# Mutations at the interface of an antibody Fv with GrdX

## The starting design

The starting design is a 225-residue antibody Fv, modelled against a largely helical face of the bacterial protein GrdX.

Target sequence: MIEPLFIVTNNPMSKEKFEKDYEVIYIDGVAMEVLKKVRDFIHIGHKLLTHPLMGSVKPNETPYRTVCVSKEKLQGLDMQSLEFIENSIVTTEKFLKDFRTPNWSEKILLDFQLIDSDLIDHAIN

Starting design: VH: QVQLQESGPGLVKPSQTLSLTCSFSGFSLSTSGVAVGWIRQPSGKGLEWLAYISLSGYTSYNPSLKSRLTISKDTSKNQVSLKITSVTAADTAVYFCARRFVDAFDYWGQGTLVTVSS VL: DIQMTQSTSSLSASVGDRVTITCRASQRIGYDLAWYQQKPGKAVKLLIYYTDNLQSGVPSRFSGSGSGTDYTLTISSLQQEDFATYFCQQSNGSRPTFGQGTKLEIK

Co-folded model of the target and the binder:
């Protein structure tokens, strides 16, 4: 069983699905803003419970990210979490620099929302 | 120690572009989790966040002003610049630059007054 | 966007008083609430970040609390140097907004 957690997401479907059972920090913005918010949480002592780029969808293609972090703060900085989040930010910046997020239809956007929320649902349950 | 200092024109005519520069020392944008941003305060009024920028060039803008704002950086000079186009009297304010870390602005410059007047 | 409201614009108090300044968010914001002190002619100073974490170099008489939409800054025993304007700031969603400020004046 995974430890107590809260969720950081820009995905409306993840917010609706998980806020029943978890604290959800909803970011009305782009996926990079989610990653940077998670990095701030790591700096004050939270640790990653899921990989920030979990799944096979390229960072420039999906507009959505959902990340779980520990509720409990460590007394120090979790260096593994910092490494993962910094690498995830660098990878996402490189993909966005080299490629663009396609202008997806509403139907395809809903599919990305579902994929993102399902990945997290499988990771925490 | 961490220091930030604003420089700007003092006086700008309406419809022109306001250009501001923040010079900082005691940290670099390569420090994990930091950004540099701009906040303004009209005389006798509250604070209004304008923009911030990180090492990678990721930018965030106040949505109500976004069409008029451009933030940029020169990492080698430890400088961050802000441009505001088409200024009016409503843009008269003290302009601060500040370091953003952990969702707060932990170090601020002293501010520079910019007056928009014909 | 999230609006921050400080319902009291001015507050009078005496040295030694316990003072509480409040801030309300237009929606739930979680942990990212900061408090700042501003004195005329001085740089703005961060007091509290992440609701209740005291910034280095800030006297322990300052404390923060709150959750959801309601947050407070408390000064346990007011000192002469604490007469200033105080404002809150949120960054939930990575777009900072500030309260209007509360001016703390000598009675």
């Amino acid at each position: 069983m995974i430890e107590p957690l809260f969720i950081v997401t820009n995905n409306p479907m993840s917010k609706e699905k998980f806020e029943k059972d978890y604290e959800v920090i909803y970011i009305d913005g782009v996926a990079m803003e989610v990653l940077k918010k998670v990095r701030d949480f790591i700096h004050i002592g939270h640790k990653l419970l899921t990989h920030p780029l979990m799944g096979s969808v390229k960072p420039n293609e999906t507009p959505y990210r959902t990340v779980c972090v520990s509720k409990e703060k460590l007394q120090g900085l979790d260096m593994q979490s910092l490494e993962f989040i910094e690498n995830s930010i660098v990878t996402t910046e490189k993909f966005l620099k080299d490629f663009r997020t396609p202008n997806w239809s509403e139907k395809i956007l809903l599919d990305f929302q579902l994929i993102d929320s399902d990945l997290i649902d499988h990771a925490i349950n | 120690q961490v220091q930030l200092q604003e420089s700007g024109p003092g006086l700008v005519k309406p419809s022109q572009t306001l250009s501001l520069t923040c010079s900082f020392s005691g940290f670099s944008l390569s420090t994990s989790g930091v950004a540099v941003g701009w906040i303004r305060q009209p005389s006798g009024k509250g604070l209004e966040w304008l923009a911030y920028i990180s090492l990678s060039g990721y930018t965030s803008y106040n949505p109500s002003l976004k069409s008029r704002l451009t933030i940029s950086k020169d990492t080698s000079k430890n400088q961050v610049s802000l441009k505001i186009t088409s200024v009016t009297a409503a843009d008269t304010a003290v302009y601060f630059c500040a370091r953003r870390f952990v969702d707060a602005f932990d170090y601020w410059g002293q501010g520079t007054l910019v007056t928009v007047s014909s | 966007d999230i609006q921050m409201t400080q319902s009291t614009s001015s507050l009078s108090a005496s040295v030694g008083d316990r003072v509480t300044i409040t801030c309300r968010a237009s929606q739930r914001i979680g942990y990212d609430l900061a408090w700042y002190q501003q004195k005329p002619g001085k740089a703005v100073k961060l007091l509290i970040y992440y609701t209740d974490n005291l910034q280095s170099g800030v006297p322990s008489r300052f404390s923060g609390s709150g959750s959801g939409t309601d947050y407070t800054l408390t000064i346990s025993s007011l000192q002469q140097e604490d007469f200033a304007t105080y404002f809150c700031q949120q960054s939930n969603g990575s777009r900072p907004t500030f309260g209007q400020g509360t001016k703390l004046e000598i009675k």

Residues are numbered sequentially along each chain, without an antibody numbering scheme. Every structure and every effect on binding described here is computed rather than measured.

In the heavy chain, S32 hydrogen-bonds to target H43 and E86, S56 to target E93, and Y58 rests against target E33 and K36. Heavy F101 and V102 cover target H43 and I44, respectively. Light Y31 and Y50 gather around target F41, while light R95 reaches target D28. The chains meet at target K37, which forms salt bridges with heavy D103 and light D32.

Each step mutates the best design so far, called the reference, and is compared with it.

## Step 1: heavy S32F and S54Y

Combining heavy S32F in CDR-H1 with heavy S54Y in CDR-H2 reduces predicted binding. Phenylalanine cannot make the serine's hydrogen bonds to target H43 and E86, and tyrosine adds bulk where heavy S54 only grazes target K36. The variant cannot be placed reliably, so either mutation may be responsible.

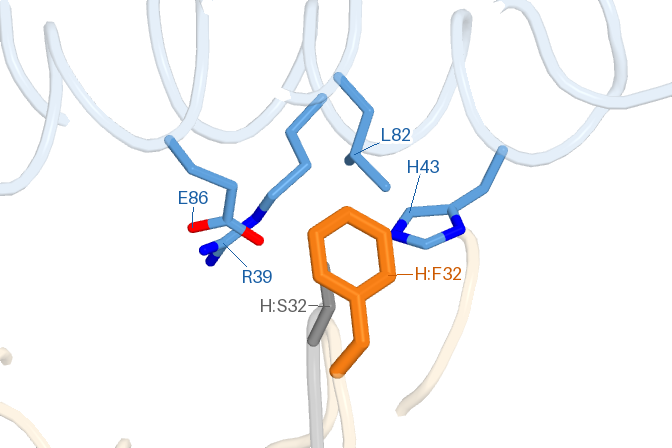
Heavy S32F, laid onto the reference pose, near target R39, H43, L82 and E86, with the old side chain gray, the new one orange and target residues blue. These views use one predicted model apiece and draw its polar contacts as dashes; a bond that most other predictions lack is treated as absent in the text.

## Step 2: heavy S32T

With heavy S32T alone, predicted binding is greatly reduced. Threonine retains a hydroxyl, yet no dependable binding geometry emerges. Its extra methyl group may crowd the site or turn the hydroxyl away from target H43 and E86.

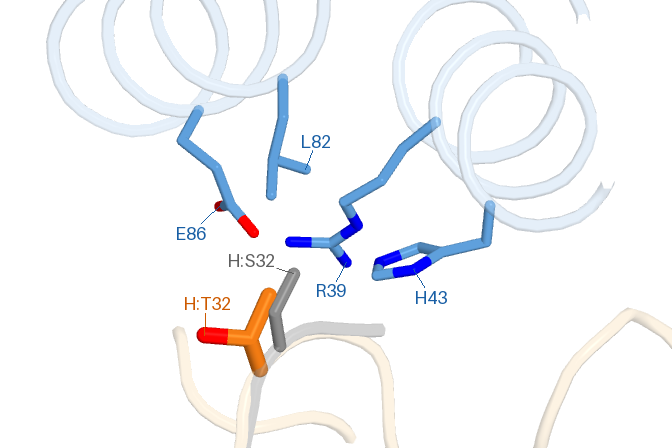
Heavy S32T, laid onto the reference pose, with target R39, H43, L82 and E86.

## Step 3: heavy S32V and light G93V

Heavy S32V together with light G93V in CDR-L3 sharply reduces predicted binding. The heavy mutation removes the hydrogen-bonding hydroxyl, and the light one puts a branched side chain where glycine skims target I27, E33 and K37. The pose is uncertain, and the effects cannot be separated.

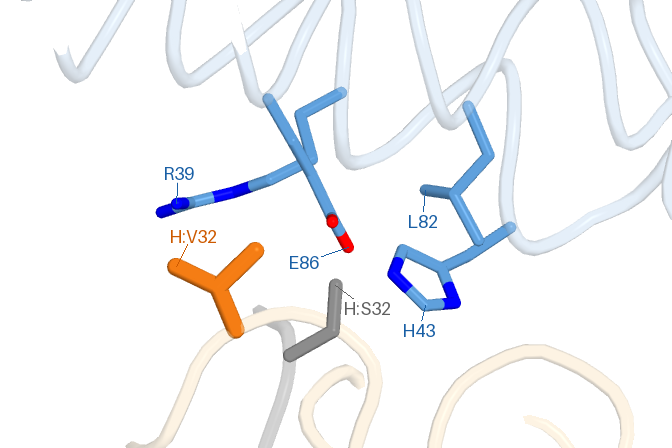
Heavy S32V beside target R39, H43, L82 and E86.

## Step 4: light R95N

Light R95N, in CDR-L3, reduces predicted binding. The arginine forms a salt bridge with target D28 and hydrogen-bonds to its backbone. Asparagine is shorter and neutral, so it probably cannot sustain this link, although its own contacts remain unresolved.

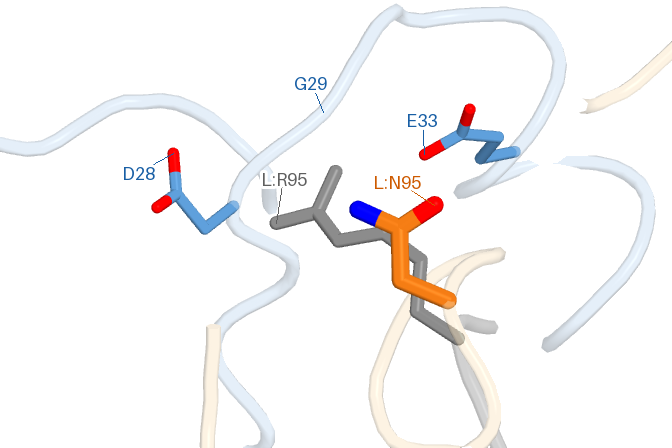
Light R95N with target D28, G29 and E33.

## Step 5: heavy S54E

With heavy S54E, predicted binding is improved. Whereas serine scarcely reaches target K36, glutamate lies against the lysine and forms a salt bridge with it. Added length and negative charge appear to suit this basic part of the helix, which also carries target R39. The variant becomes the reference.

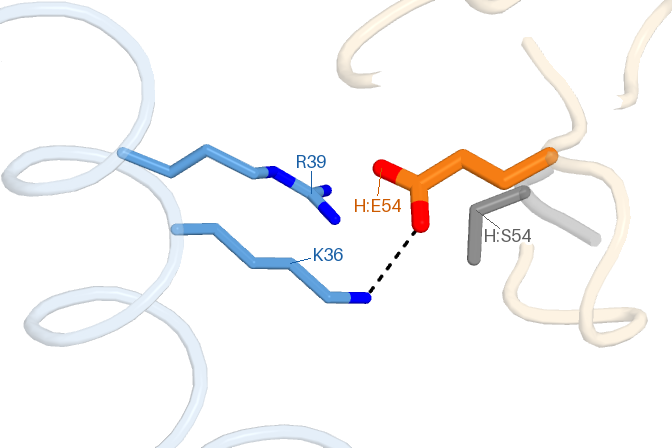
Heavy S54E with target K36 and R39.

## Step 6: heavy S32H and D103N

Pairing heavy S32H with heavy D103N in CDR-H3 greatly reduces predicted binding. Histidine rests on target E86 and hydrogen-bonds to it, but the bond to target H43 disappears. Asparagine removes the close approach of like charges at target D40, at the price of the salt bridge to target K37.

Elsewhere, heavy E54 gains a salt bridge to target R39, and light Y31 loses its packing against target E23. The losses seem to outweigh the gains, though each mutation's share is unknown.

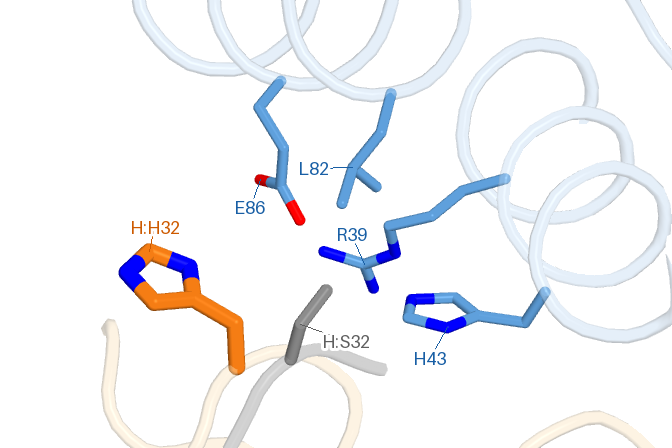
Heavy S32H among target R39, H43, L82 and E86.

## Step 7: heavy V102Y

Heavy V102Y, in CDR-H3, leaves predicted binding much reduced. Valine makes a compact hydrophobic contact with target I44, whereas the tyrosine variant has no reliable placement. The ring is plausibly too large for the space against the helix.

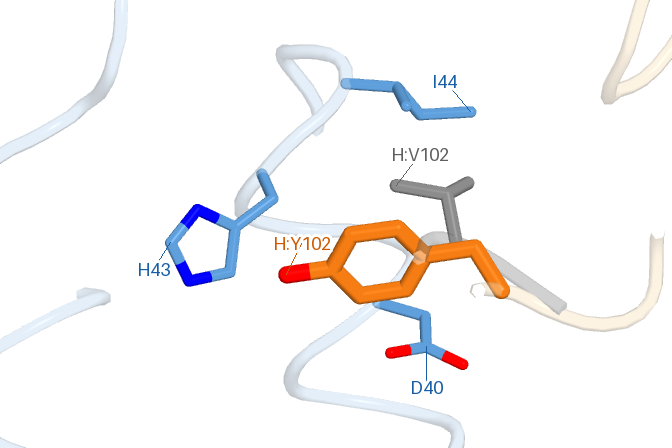
Heavy V102Y with target D40, H43 and I44.

## Step 8: light Y31N and D32W

When CDR-L1 takes both light Y31N and D32W, predicted binding is essentially unchanged. The tyrosine's hydrogen bond and packing with target E23 are lost, and asparagine finds no lasting partner. Tryptophan trades the salt bridge to target K37 for packing across target K37, D40 and F41.

In addition, light N53 loses a hydrogen bond to target K73, and heavy E54 comes close to the similarly charged target E93. The new packing may offset these costs, which suggests that light position 32 need not be acidic. Neither mutation is carried forward.

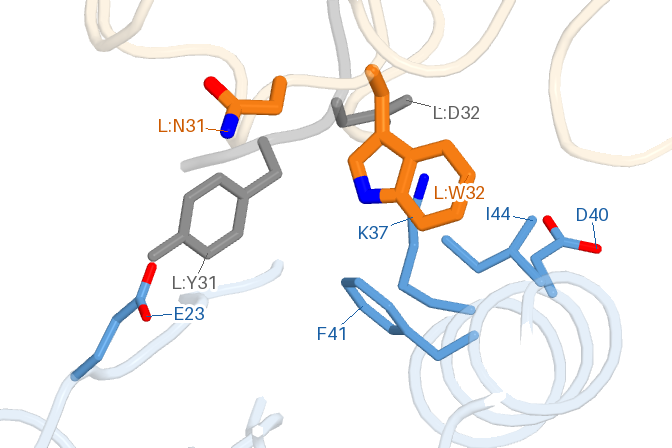
Light D32W and Y31N with target E23, K37, D40, F41 and I44.

## Step 9: heavy E54K and light R95Y

Heavy E54K combined with light R95Y strongly reduces predicted binding. Lysine replaces the salt-bridge partner of target K36 with a like charge, while light R95 only brushes target D28 in the current reference. Repulsion is a reasonable explanation, but without a trustworthy pose or separate variants, the tyrosine's role remains open.

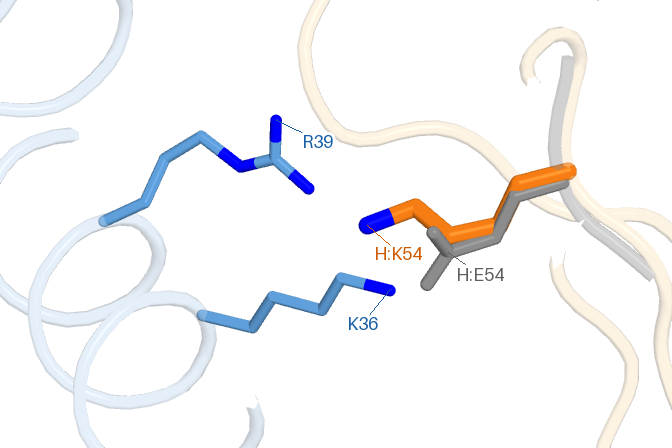
Heavy E54K, laid onto the reference pose, with target K36 and R39.

## Step 10: heavy G33K and D103H

With heavy G33K in CDR-H1 and heavy D103H, predicted binding is greatly reduced. The glycine lies at the edge of contact with target R39, D40 and H43, where lysine could bring crowding and repulsion from the arginine. Histidine removes the negative charge paired with target K37. Both explanations are tentative because the complex is poorly defined.

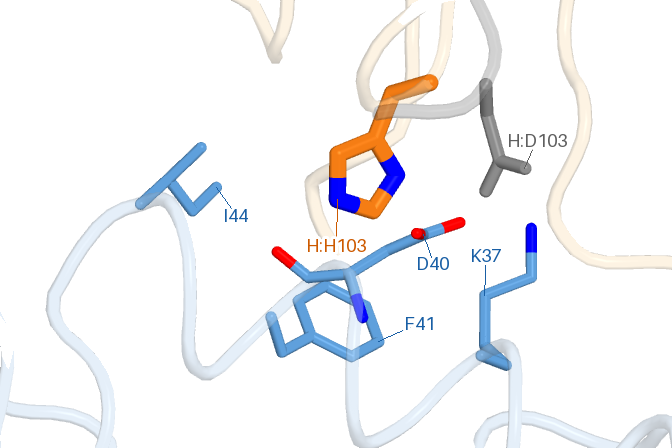
Heavy D103H with target K37, D40, F41 and I44.

## Step 11: heavy S32T and V102Y

Together, heavy S32T and V102Y sharply reduce predicted binding. No convincing pose is obtained, as with each mutation alone. There is thus no sign that altering the polar contact with target H43 and E86 compensates for added bulk at target I44.

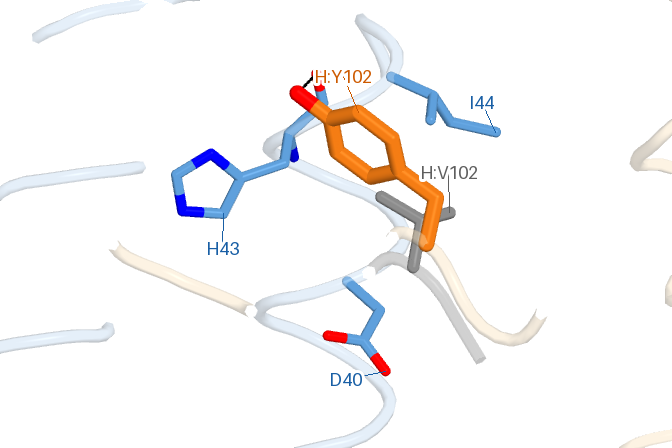
Heavy V102Y beside target D40, H43 and I44.

## Step 12: heavy S32H and light G93Q

Heavy S32H with light G93Q leaves predicted binding greatly reduced. The serine linking target H43 and E86 is again replaced, and glutamine enters where glycine lightly touches target I27 and E33. The new contacts are uncertain. The result fits the other substitutions of heavy S32, but says little about glutamine itself.

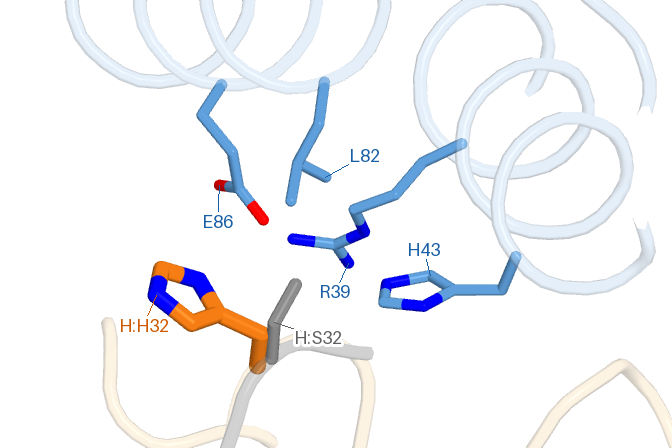
Heavy S32H with target R39, H43, L82 and E86.

## Step 13: heavy G33R and S56G

Introducing heavy G33R alongside heavy S56G in CDR-H2 strongly reduces predicted binding. Arginine, like lysine earlier, puts a long positive side chain near target R39 and H43. Glycine removes the hydroxyl available to target E93 and may loosen the loop. Either could explain why the Fv finds no clear position on the target.

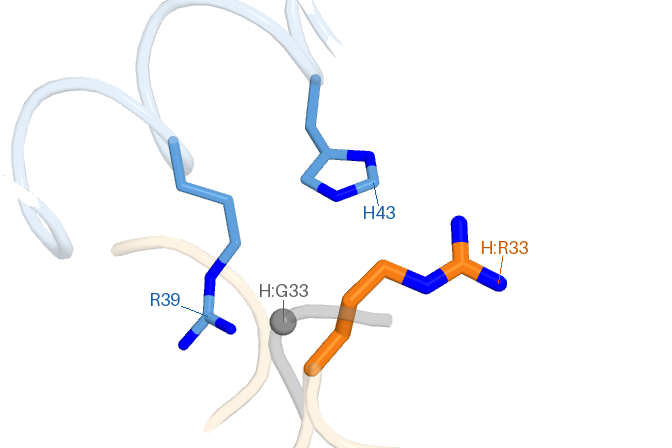
Heavy G33R with target R39 and H43.

## Step 14: light Y49F and G93N

Light Y49F in the framework, together with light G93N, improves predicted binding. Either ring at light position 49 only grazes target I44. At light position 93, marginal contact shifts from target I27 and E33 to target D28 and E33, while light Y31 gains packing against target I25. These small changes do not clearly explain the result. The variant becomes the reference, retaining heavy E54.

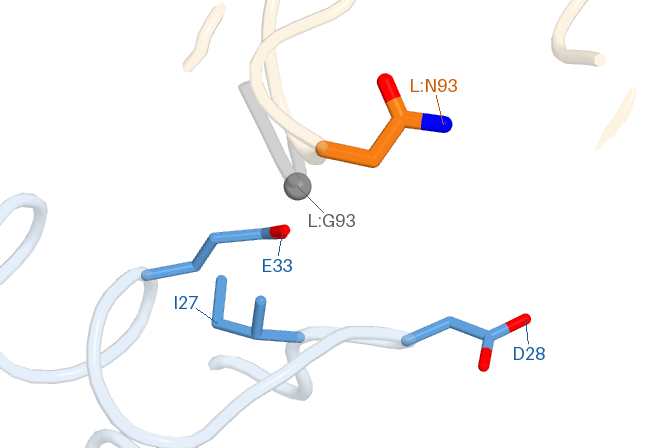
Light G93N with target I27, D28 and E33.

## Step 15: light D32S and F49Y

With light D32S and the reversion light F49Y, predicted binding is greatly improved. Serine replaces the salt bridge to target K37 with a hydrogen bond, and the restored tyrosine remains at the fringe of target I44.

A neutral partner may suit this lysine because heavy D103 already supplies a countercharge and target D40 lies nearby. The mutations are not tested separately, however, so the gain belongs to the pair. Both are kept.

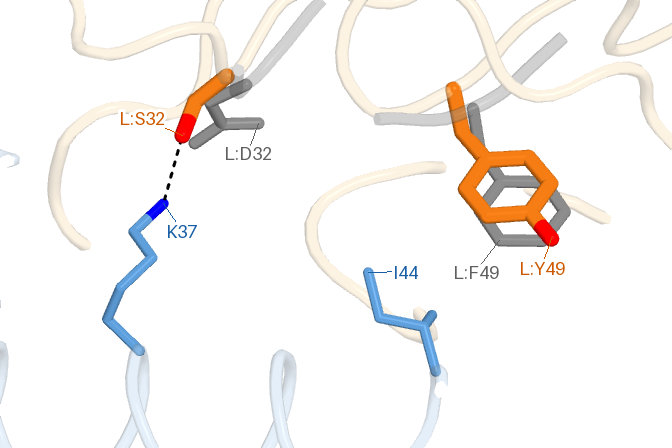
Light D32S and F49Y with target K37 and I44.

## The resulting design

The variant from step 15 ranks highest, with predicted binding greatly improved over the start. Its net mutations are heavy S54E, light D32S and light G93N.

Final design: VH: QVQLQESGPGLVKPSQTLSLTCSFSGFSLSTSGVAVGWIRQPSGKGLEWLAYIELSGYTSYNPSLKSRLTISKDTSKNQVSLKITSVTAADTAVYFCARRFVDAFDYWGQGTLVTVSS VL: DIQMTQSTSSLSASVGDRVTITCRASQRIGYSLAWYQQKPGKAVKLLIYYTDNLQSGVPSRFSGSGSGTDYTLTISSLQQEDFATYFCQQSNNSRPTFGQGTKLEIK

In this model, heavy E54 forms salt bridges with target K36 and R39. Light N92 hydrogen-bonds to the backbone of target Y26 and D28, and light N93 to that of target D28. Light Q27 also bonds to target D28, while light R95 now pairs with target E33.

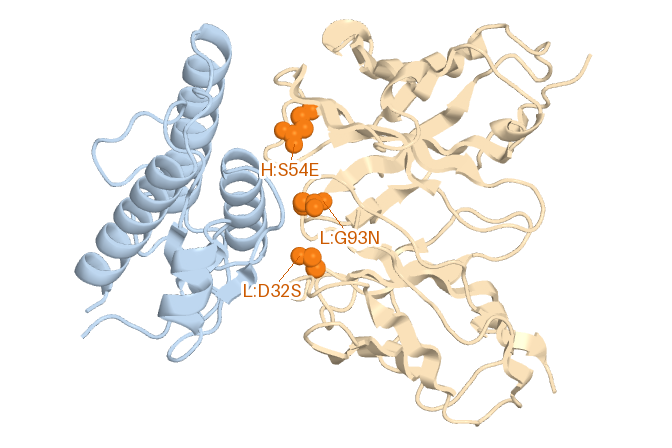
The whole final complex, with the target pale blue, the binder pale orange and side chains that differ from the start as orange spheres.

## What GrdX wants from a binder

The predictions favor acidic side chains at heavy position 54, facing target K36 and R39, and at heavy position 103, facing target K37. Around target F41, H43 and I44, they favor keeping the packing of light Y50, heavy F101 and the compact heavy V102. Heavy position 32 appears to need serine, since every variant replacing it fares worse, even with threonine alone.

On the light chain, the models favor arginine at position 95, near the acidic target D28 and E33. The highest-ranked design also keeps light Y31 against target E23 and I25, and has neutral polar residues at light positions 32 and 93, although the evidence for these comes from paired mutations.

The predictions argue against branching or bulk at heavy position 32, a large ring at heavy position 102 and removal of light R95. Less directly, they disfavor positive charge at heavy positions 33 and 54, and loss of the carboxylate at heavy position 103.